Mutating an antibody Fv against a Sporomusa DUF2188 protein

The target was a DUF2188 domain-containing protein from Sporomusa: MAKIKIYKVCSDSNWCAFKTIDSAVALIAAEIEAEAEDMKIGEETRGYYIAVTEMTEEEYDNLPDFNGF

The starting design was this Fv: VH: EVQLQESGAELVRPGTSVKMSCKAAGYTFTNFSIGWVKQRPGHGLEWIGDINPGNGKTNYNEKFKGKATLTADTSSSTAYMQLSSLTSEDSALYYCARTRPQFKRTFGYWGQGTLVTVSA VL: DIVMTQSPASLSASVGETVTITCRASENIKYKVTWYQQKQGKSPQLLVYNARIRHEGVPSRFSGSGSGTQFSLKINSLQPEDFGSYYCQHTYSLPWTFGTGTKLEIK

Structure prediction before any mutation:
Amino acid sequence: MAKIKIYKVCSDSNWCAFKTIDSAVALIAAEIEAEAEDMKIGEETRGYYIAVTEMTEEEYDNLPDFNGF
Amino acid sequence: EVQLQESGAELVRPGTSVKMSCKAAGYTFTNFSIGWVKQRPGHGLEWIGDINPGNGKTNYNEKFKGKATLTADTSSSTAYMQLSSLTSEDSALYYCARTRPQFKRTFGYWGQGTLVTVSA
Amino acid sequence: DIVMTQSPASLSASVGETVTITCRASENIKYKVTWYQQKQGKSPQLLVYNARIRHEGVPSRFSGSGSGTQFSLKINSLQPEDFGSYYCQHTYSLPWTFGTGTKLEIK
């Protein structure tokens, strides 16, 4: 019943959730570094944003598998 | 507190089968997959496979197809691994492990290991 | 299968030192690397996943980095409880293979 603060990392219509901002930023960094390895002049990474929300611990534990953007 | 309690050490003969257990506590058993890992001196760690207790779906390392069979009993919150046609190569320490939320390929919690010794 | 090669195989260091352990993948795995710690006689414990994300409860002196084929785990200011073995594992494609391991010993 008690809700916990959640940091969602979002891009397009996909997202995953973290209990700390540090973890959310770490995922964004990992994604951007992987994208950047093959980028050429004039190209851009995907857009990422963080949405702050809440959910119960049970809802968090039941979130579907996240495998990347 | 998440806990995975594995069954005790096994001393078995070649050509037989052994079934080990991994009893889960401290969380909703059907929410998380259970993976199995083999550890032998000189061979490092090997991922055997995993099972989703919620739907029974399994993934196997090709090396262990036909050797390992993964099952789960939701009524007892227990995952099982059976090893068949045992040889000395199967002597190892076997861990069960539970996934993190959202990241079913990473194992956040581990059992203490079951030692299997295959001896003539 | 994707091969994960760790270096060094073993390392001696003193409490308070900073060490770096590396892991190389035989093909591009993006950020899909996980680091585990295994203390002598104990089961593995999750440290870092997806290259950079610390598992809950892991001290901030552990940090992961890298992308593509080259990955590192850095341990700042070693503590007595940090000695043991360290393994990387990729989670890019089946099977999820482990690295060869690095043993970190007290000097």

Binder residues are labelled HC (heavy chain) or LC (light chain) and numbered sequentially along each chain; unlabelled residues are the target's. All structures and binding effects are model predictions, so experiments might show something different.

At the start, CDR-H3 lay against the target's Ala17–Phe18 strand and its C-terminal stretch from Tyr60 to Asn67, while CDR-H1 reached Asp61 and Asn62. The light chain mainly covered the helix from Ser23 to Glu37.

1. HC Gln102Phe with LC Asn28His was predicted to bind far worse than the start. HC Gln102 had hydrogen-bonded to the backbones of Ala17 and Phe66. Phenylalanine touched more of the surroundings but lost those bonds, while LC His28 gained one to Glu37. Extra contact apparently could not replace the polar anchoring, although the two mutations were not separated.

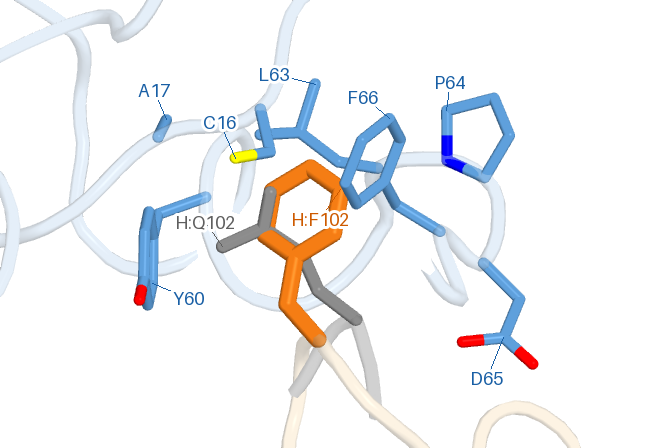
HC Gln102Phe near Ala17, Leu63 and Phe66, with the old side chain gray, the new one orange and target residues blue. Each close-up shows one of several predicted models, with close polar atoms joined by dashes; the description keeps to bonds found in a majority of the models.

2. With HC Phe32Val and LC Arg52Pro, predicted affinity fell sharply. HC Phe32 had rested against Asp61, and LC Arg52 had lain along the helix, forming a salt bridge with Glu33. Valine has less reach and proline no charge, but the complex could not be modelled reliably enough to see what gave way.

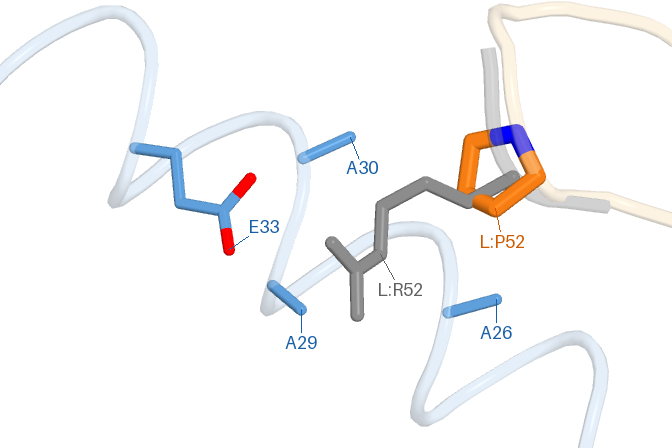
LC Arg52Pro beside Ala26, Ala29, Ala30 and Glu33.

3. HC Phe103Ile plus LC Arg52Gly was expected to be a much weaker binder. The pair removed an aromatic ring from Phe18 and Phe66 along with the charge facing Glu33. Either loss could have mattered, and the binding mode was again uncertain.

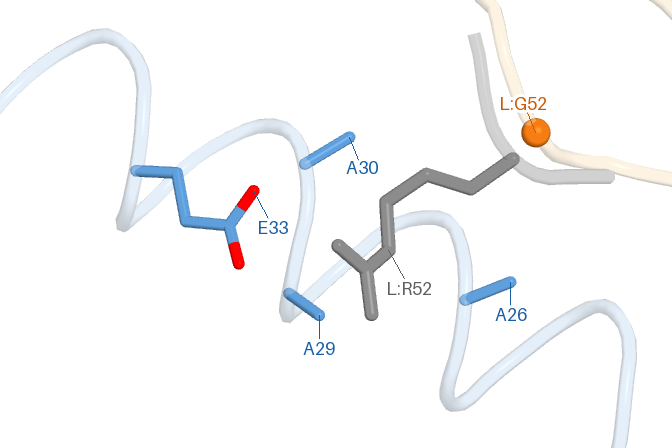
LC Arg52Gly with Ala26, Ala29, Ala30 and Glu33.

4. HC Arg105Thr and LC Asn28Tyr left predicted affinity about unchanged, so the start remained the working design. Threonine dropped the hydrogen bond to Asn67, and tyrosine only grazed Ala34 and Glu37. Neighbouring bonds to Asp65 and Asn67 also went, perhaps offset by a new salt bridge from LC Lys30 to Glu31.

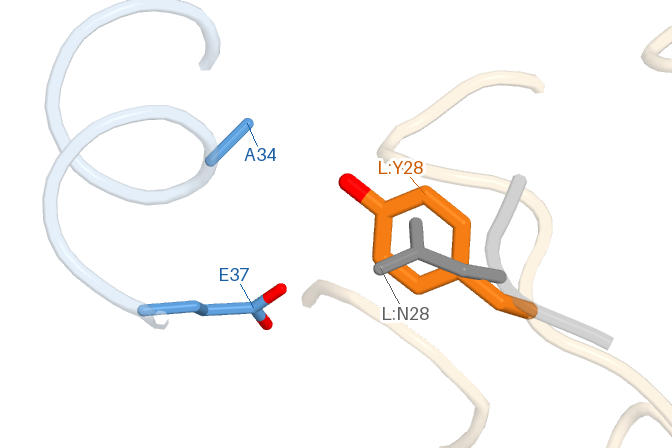
LC Asn28Tyr near Ala34 and Glu37.

5. HC Gln102Tyr with HC Phe103His underperformed heavily in silico. No dependable placement emerged. Plausibly, tyrosine could not reproduce the glutamine's bond to the Ala17 backbone, and the smaller, more polar histidine suited Phe18 and Phe66 poorly.

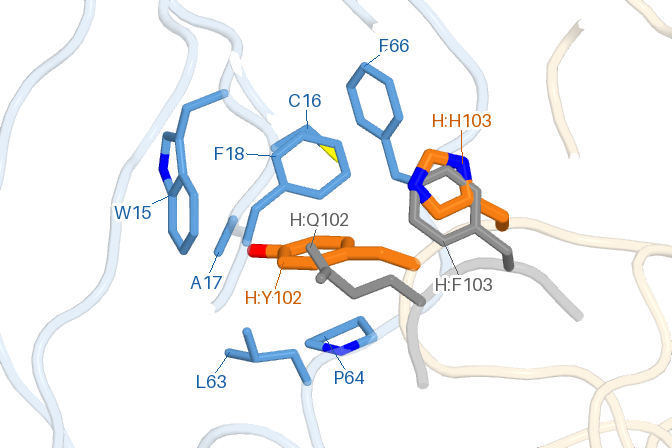
HC Gln102Tyr and HC Phe103His near Ala17, Phe18, Leu63 and Phe66.

6. HC Phe103Tyr and HC Arg105Leu were expected to reduce affinity greatly. Tyrosine kept Phe66 but exchanged Phe18 for Cys16, and leucine lost the bond to Asn67. Variant 4 had tolerated losing that bond, which cast suspicion on the added hydroxyl in a nonpolar site.

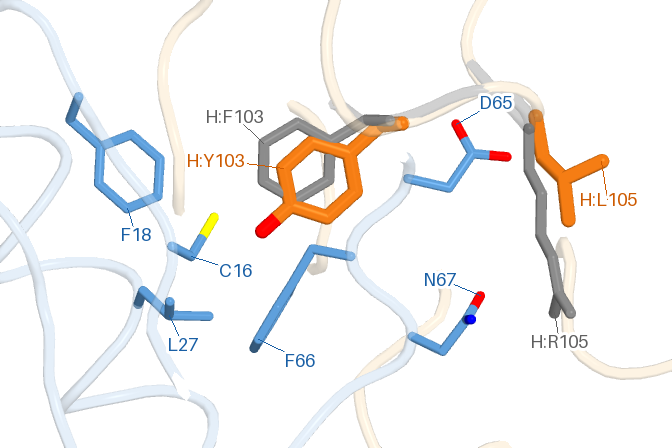
HC Phe103Tyr and HC Arg105Leu with Cys16, Phe18, Phe66 and Asn67.

7. Predicted affinity increased with HC Pro53Ala and LC His55Asp, and this became the working design. Neither position held a steady target contact before or after. Elsewhere, HC Asn31 gained a hydrogen bond to Glu58 and HC Arg100 lost its bond to Tyr60. The benefit was presumably indirect, perhaps through how the loops settled.

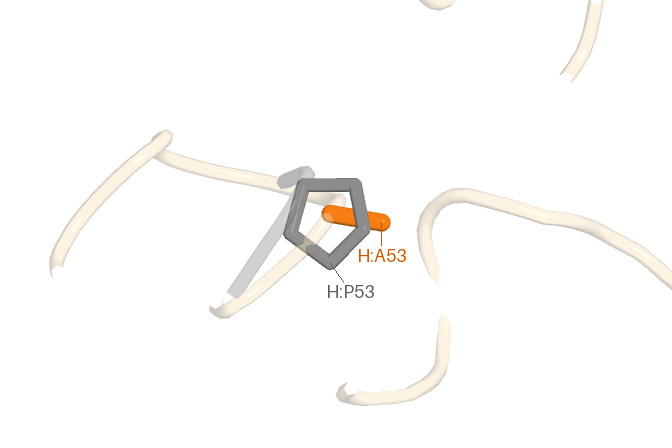
HC Pro53Ala, with no target residue close enough to draw.

8. LC Arg52Lys, added alone, was predicted to bind better and was carried forward. Like arginine, lysine lay across Ala29 and Ala30 and paired with Glu33. Its slimmer tip may have fitted this flat helix face more easily, but the unchanged contacts did not explain the gain.

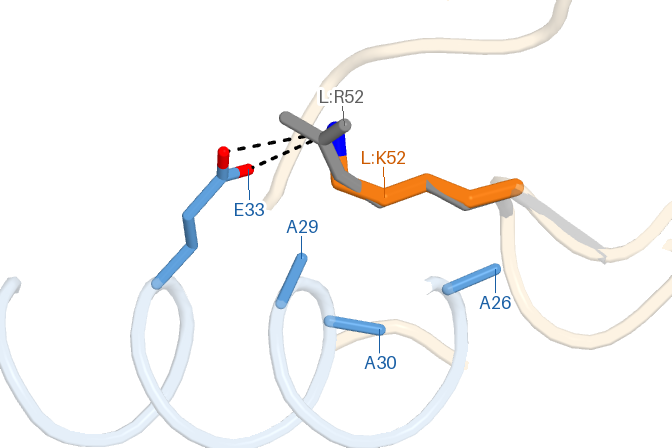
LC Arg52Lys alongside Ala29, Ala30 and Glu33.

9. LC Asn28His combined with LC Tyr31Phe underperformed the working design in silico. LC Asn28 had by now formed a hydrogen bond to Glu37, which histidine barely reached. Without the tyrosine hydroxyl, LC Phe31 lost the bond to Glu31 and traded Leu27 for Ala34. Both changes removed donors from the helix's acidic side chains, a likely cost, and the CDR-H1 bonds to Glu58 also disappeared.

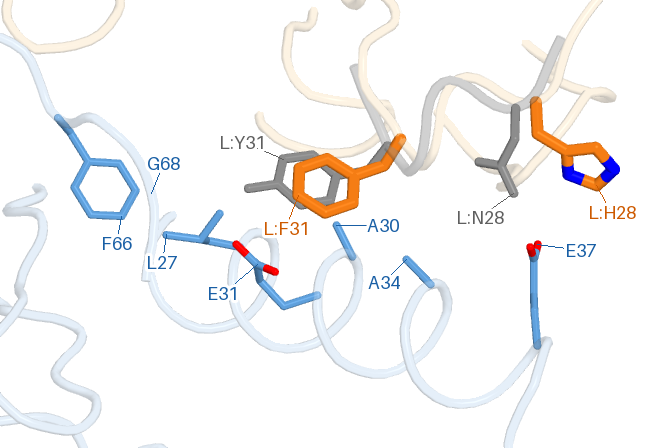
LC Tyr31Phe and LC Asn28His with Leu27, Glu31, Ala34 and Glu37.

10. HC Phe103Leu with HC Arg105Asp brought a large decrease in predicted affinity. Leucine left Phe18 and only brushed Phe66, suggesting that hydrophobicity without the ring's shape was insufficient. Aspartate gave up the Asn67 bond and put a negative charge near an already acidic tail.

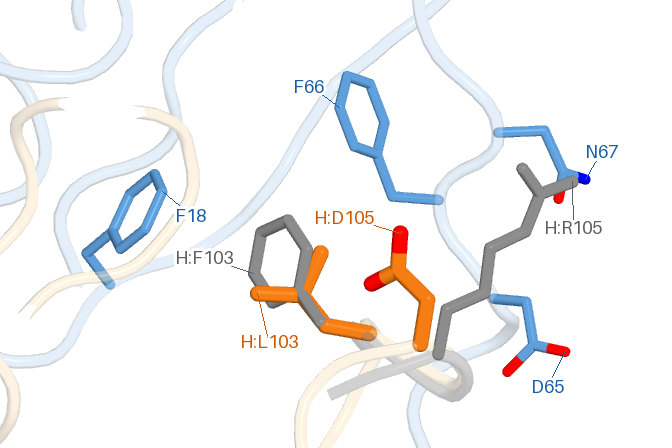
HC Phe103Leu and HC Arg105Asp near Phe18, Asp65, Phe66 and Asn67.

11. The LC Lys32Arg, LC Tyr49Trp variant was expected to bind far more weakly. Arginine preserved the bond to the Asn67 backbone, and tryptophan pressed against Phe18, which tyrosine had only skimmed. However, CDR-H1 lost its bonds to Glu58. The bulkier residues may have nudged the target out of position.

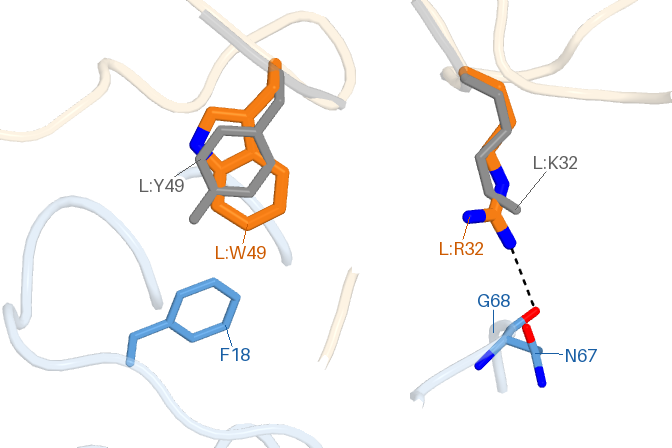
LC Lys32Arg and LC Tyr49Trp beside Phe18, Asn67 and Gly68.

12. HC Arg100Ile and HC Thr106Ile were expected to enhance affinity, and both joined the working design. The arginine had only a marginal contact with Tyr60, the threonine had none, and neither isoleucine steadily touched the target. They may have helped support CDR-H3, though the contacts offered no explanation.

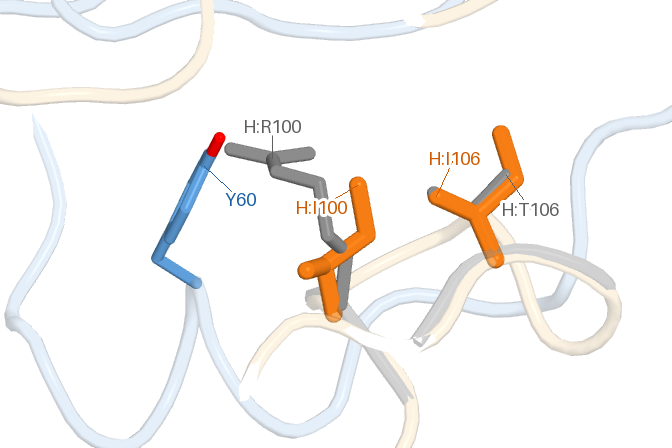
HC Arg100Ile and HC Thr106Ile, with Tyr60.

13. HC Gln102Tyr paired with HC Phe103Tyr was predicted to be a much weaker binder. The complex could not be placed with confidence. As in variant 5, the mutations replaced both the amide bonded to Ala17 and the plain ring against Phe18 and Phe66, so their effects were inseparable.

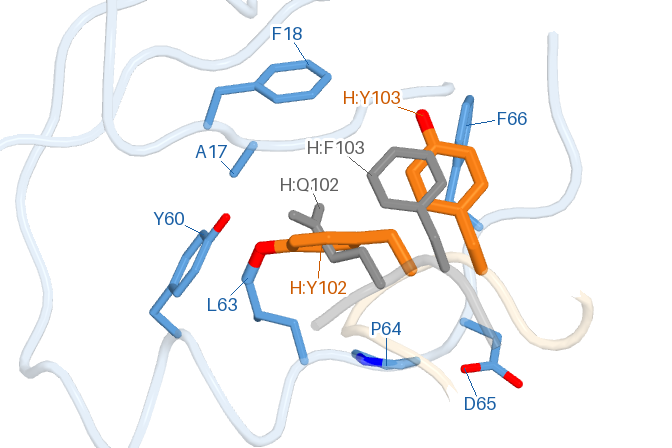
HC Gln102Tyr and HC Phe103Tyr among Ala17, Phe18, Leu63 and Phe66.

14. HC Lys104His plus LC Lys32Tyr performed about level with the working design in silico and was not kept. Histidine still leaned on Asp65, but the backbone hydrogen bond there was lost. Tyrosine let go of Asn67, as did HC Arg105. As in variant 4, these bonds to the end of the tail seemed dispensable.

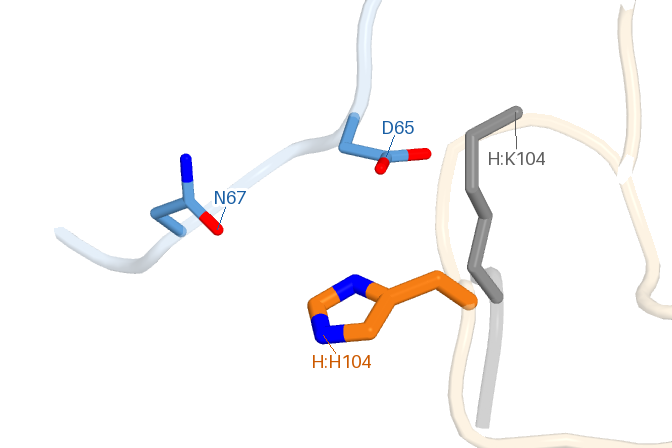
HC Lys104His near Asp65 and Asn67.

15. For HC Phe32Ile with HC Phe103Arg, predicted affinity dropped steeply. Isoleucine lost contact with Asp61, and CDR-H1 released Glu58. Arginine made only glancing contacts where the ring had nestled against Phe18 and Phe66, probably because a flexible, charged side chain matched that greasy patch badly.

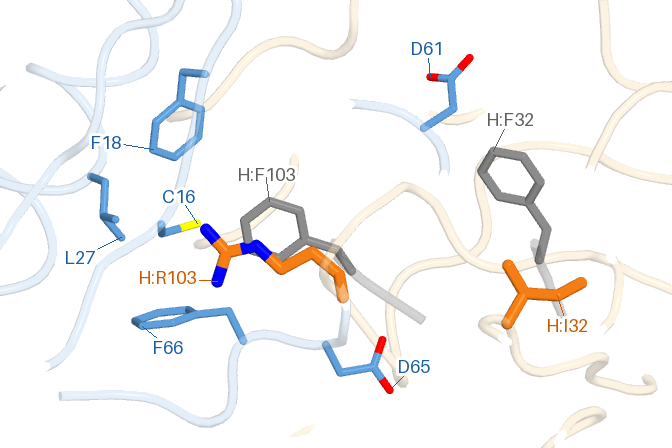
HC Phe103Arg and HC Phe32Ile with Phe18, Leu27, Asp61 and Phe66.

16. HC Phe32Trp and LC Tyr31Phe were predicted to bind worse. Tryptophan kept the Asp61 contact, but CDR-H1 again lost Glu58, and LC Glu56 came close to the like-charged Glu57. LC Phe31 gave up Leu27 and the Glu31 bond, as in variant 9, which hinted that the hydroxyl mattered.

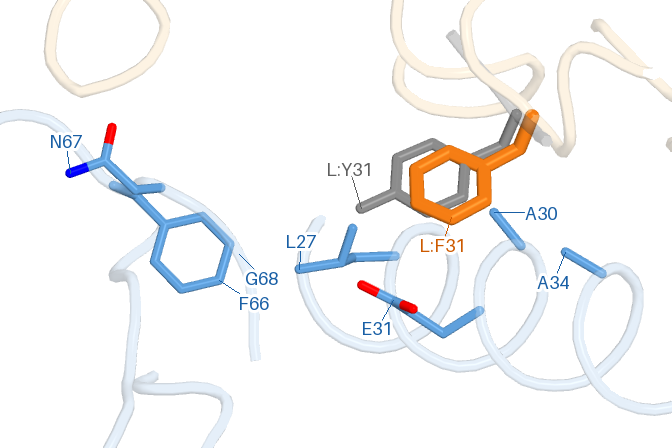
LC Tyr31Phe against Leu27, Ala30, Glu31 and Ala34.

The best design overall was variant 12, carrying HC Pro53Ala, HC Arg100Ile, HC Thr106Ile, LC Arg52Lys and LC His55Asp. It had a confidently modelled interface and was predicted to bind far better than the start.

Its sequence was: VH: EVQLQESGAELVRPGTSVKMSCKAAGYTFTNFSIGWVKQRPGHGLEWIGDINAGNGKTNYNEKFKGKATLTADTSSSTAYMQLSSLTSEDSALYYCARTIPQFKRIFGYWGQGTLVTVSA VL: DIVMTQSPASLSASVGETVTITCRASENIKYKVTWYQQKQGKSPQLLVYNAKIRDEGVPSRFSGSGSGTQFSLKINSLQPEDFGSYYCQHTYSLPWTFGTGTKLEIK

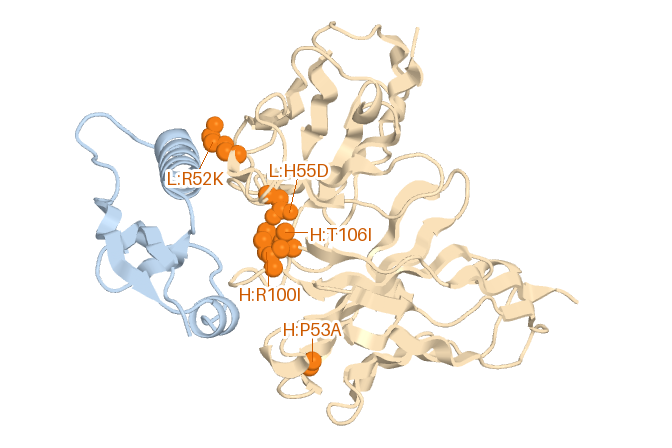
The final complex, with the target pale blue, the binder pale orange and side chains that differ from the start as orange spheres.

For this target, the predictions favored keeping the tip of CDR-H3: HC Gln102 to bond with the Ala17 backbone, and HC Phe103 as a plain aromatic ring against Phe18 and Phe66. Every variant that replaced either fared far worse, though each carried two mutations.

Along the helix, they favored a positive side chain facing Glu33, with LC Lys52 ahead of arginine, and the hydroxyl of LC Tyr31 facing Glu31. The nonpolar LC Ile53 covered Phe18 and Leu27 but was never varied. In CDR-H1, the preferred arrangement had HC Phe32 against Asp61, with the small polar HC Thr28 and HC Asn31 bonding to Glu58.

The changes to avoid, on these predictions, were aromatics at HC 102, substitutes for either HC phenylalanine, proline or glycine at LC 52, and added bulk at LC 32 and LC 49 together. Bonds to Asp65 and Asn67 were more negotiable. The predicted gains came from one conservative swap and from positions with little or no target contact, leaving the central contacts intact.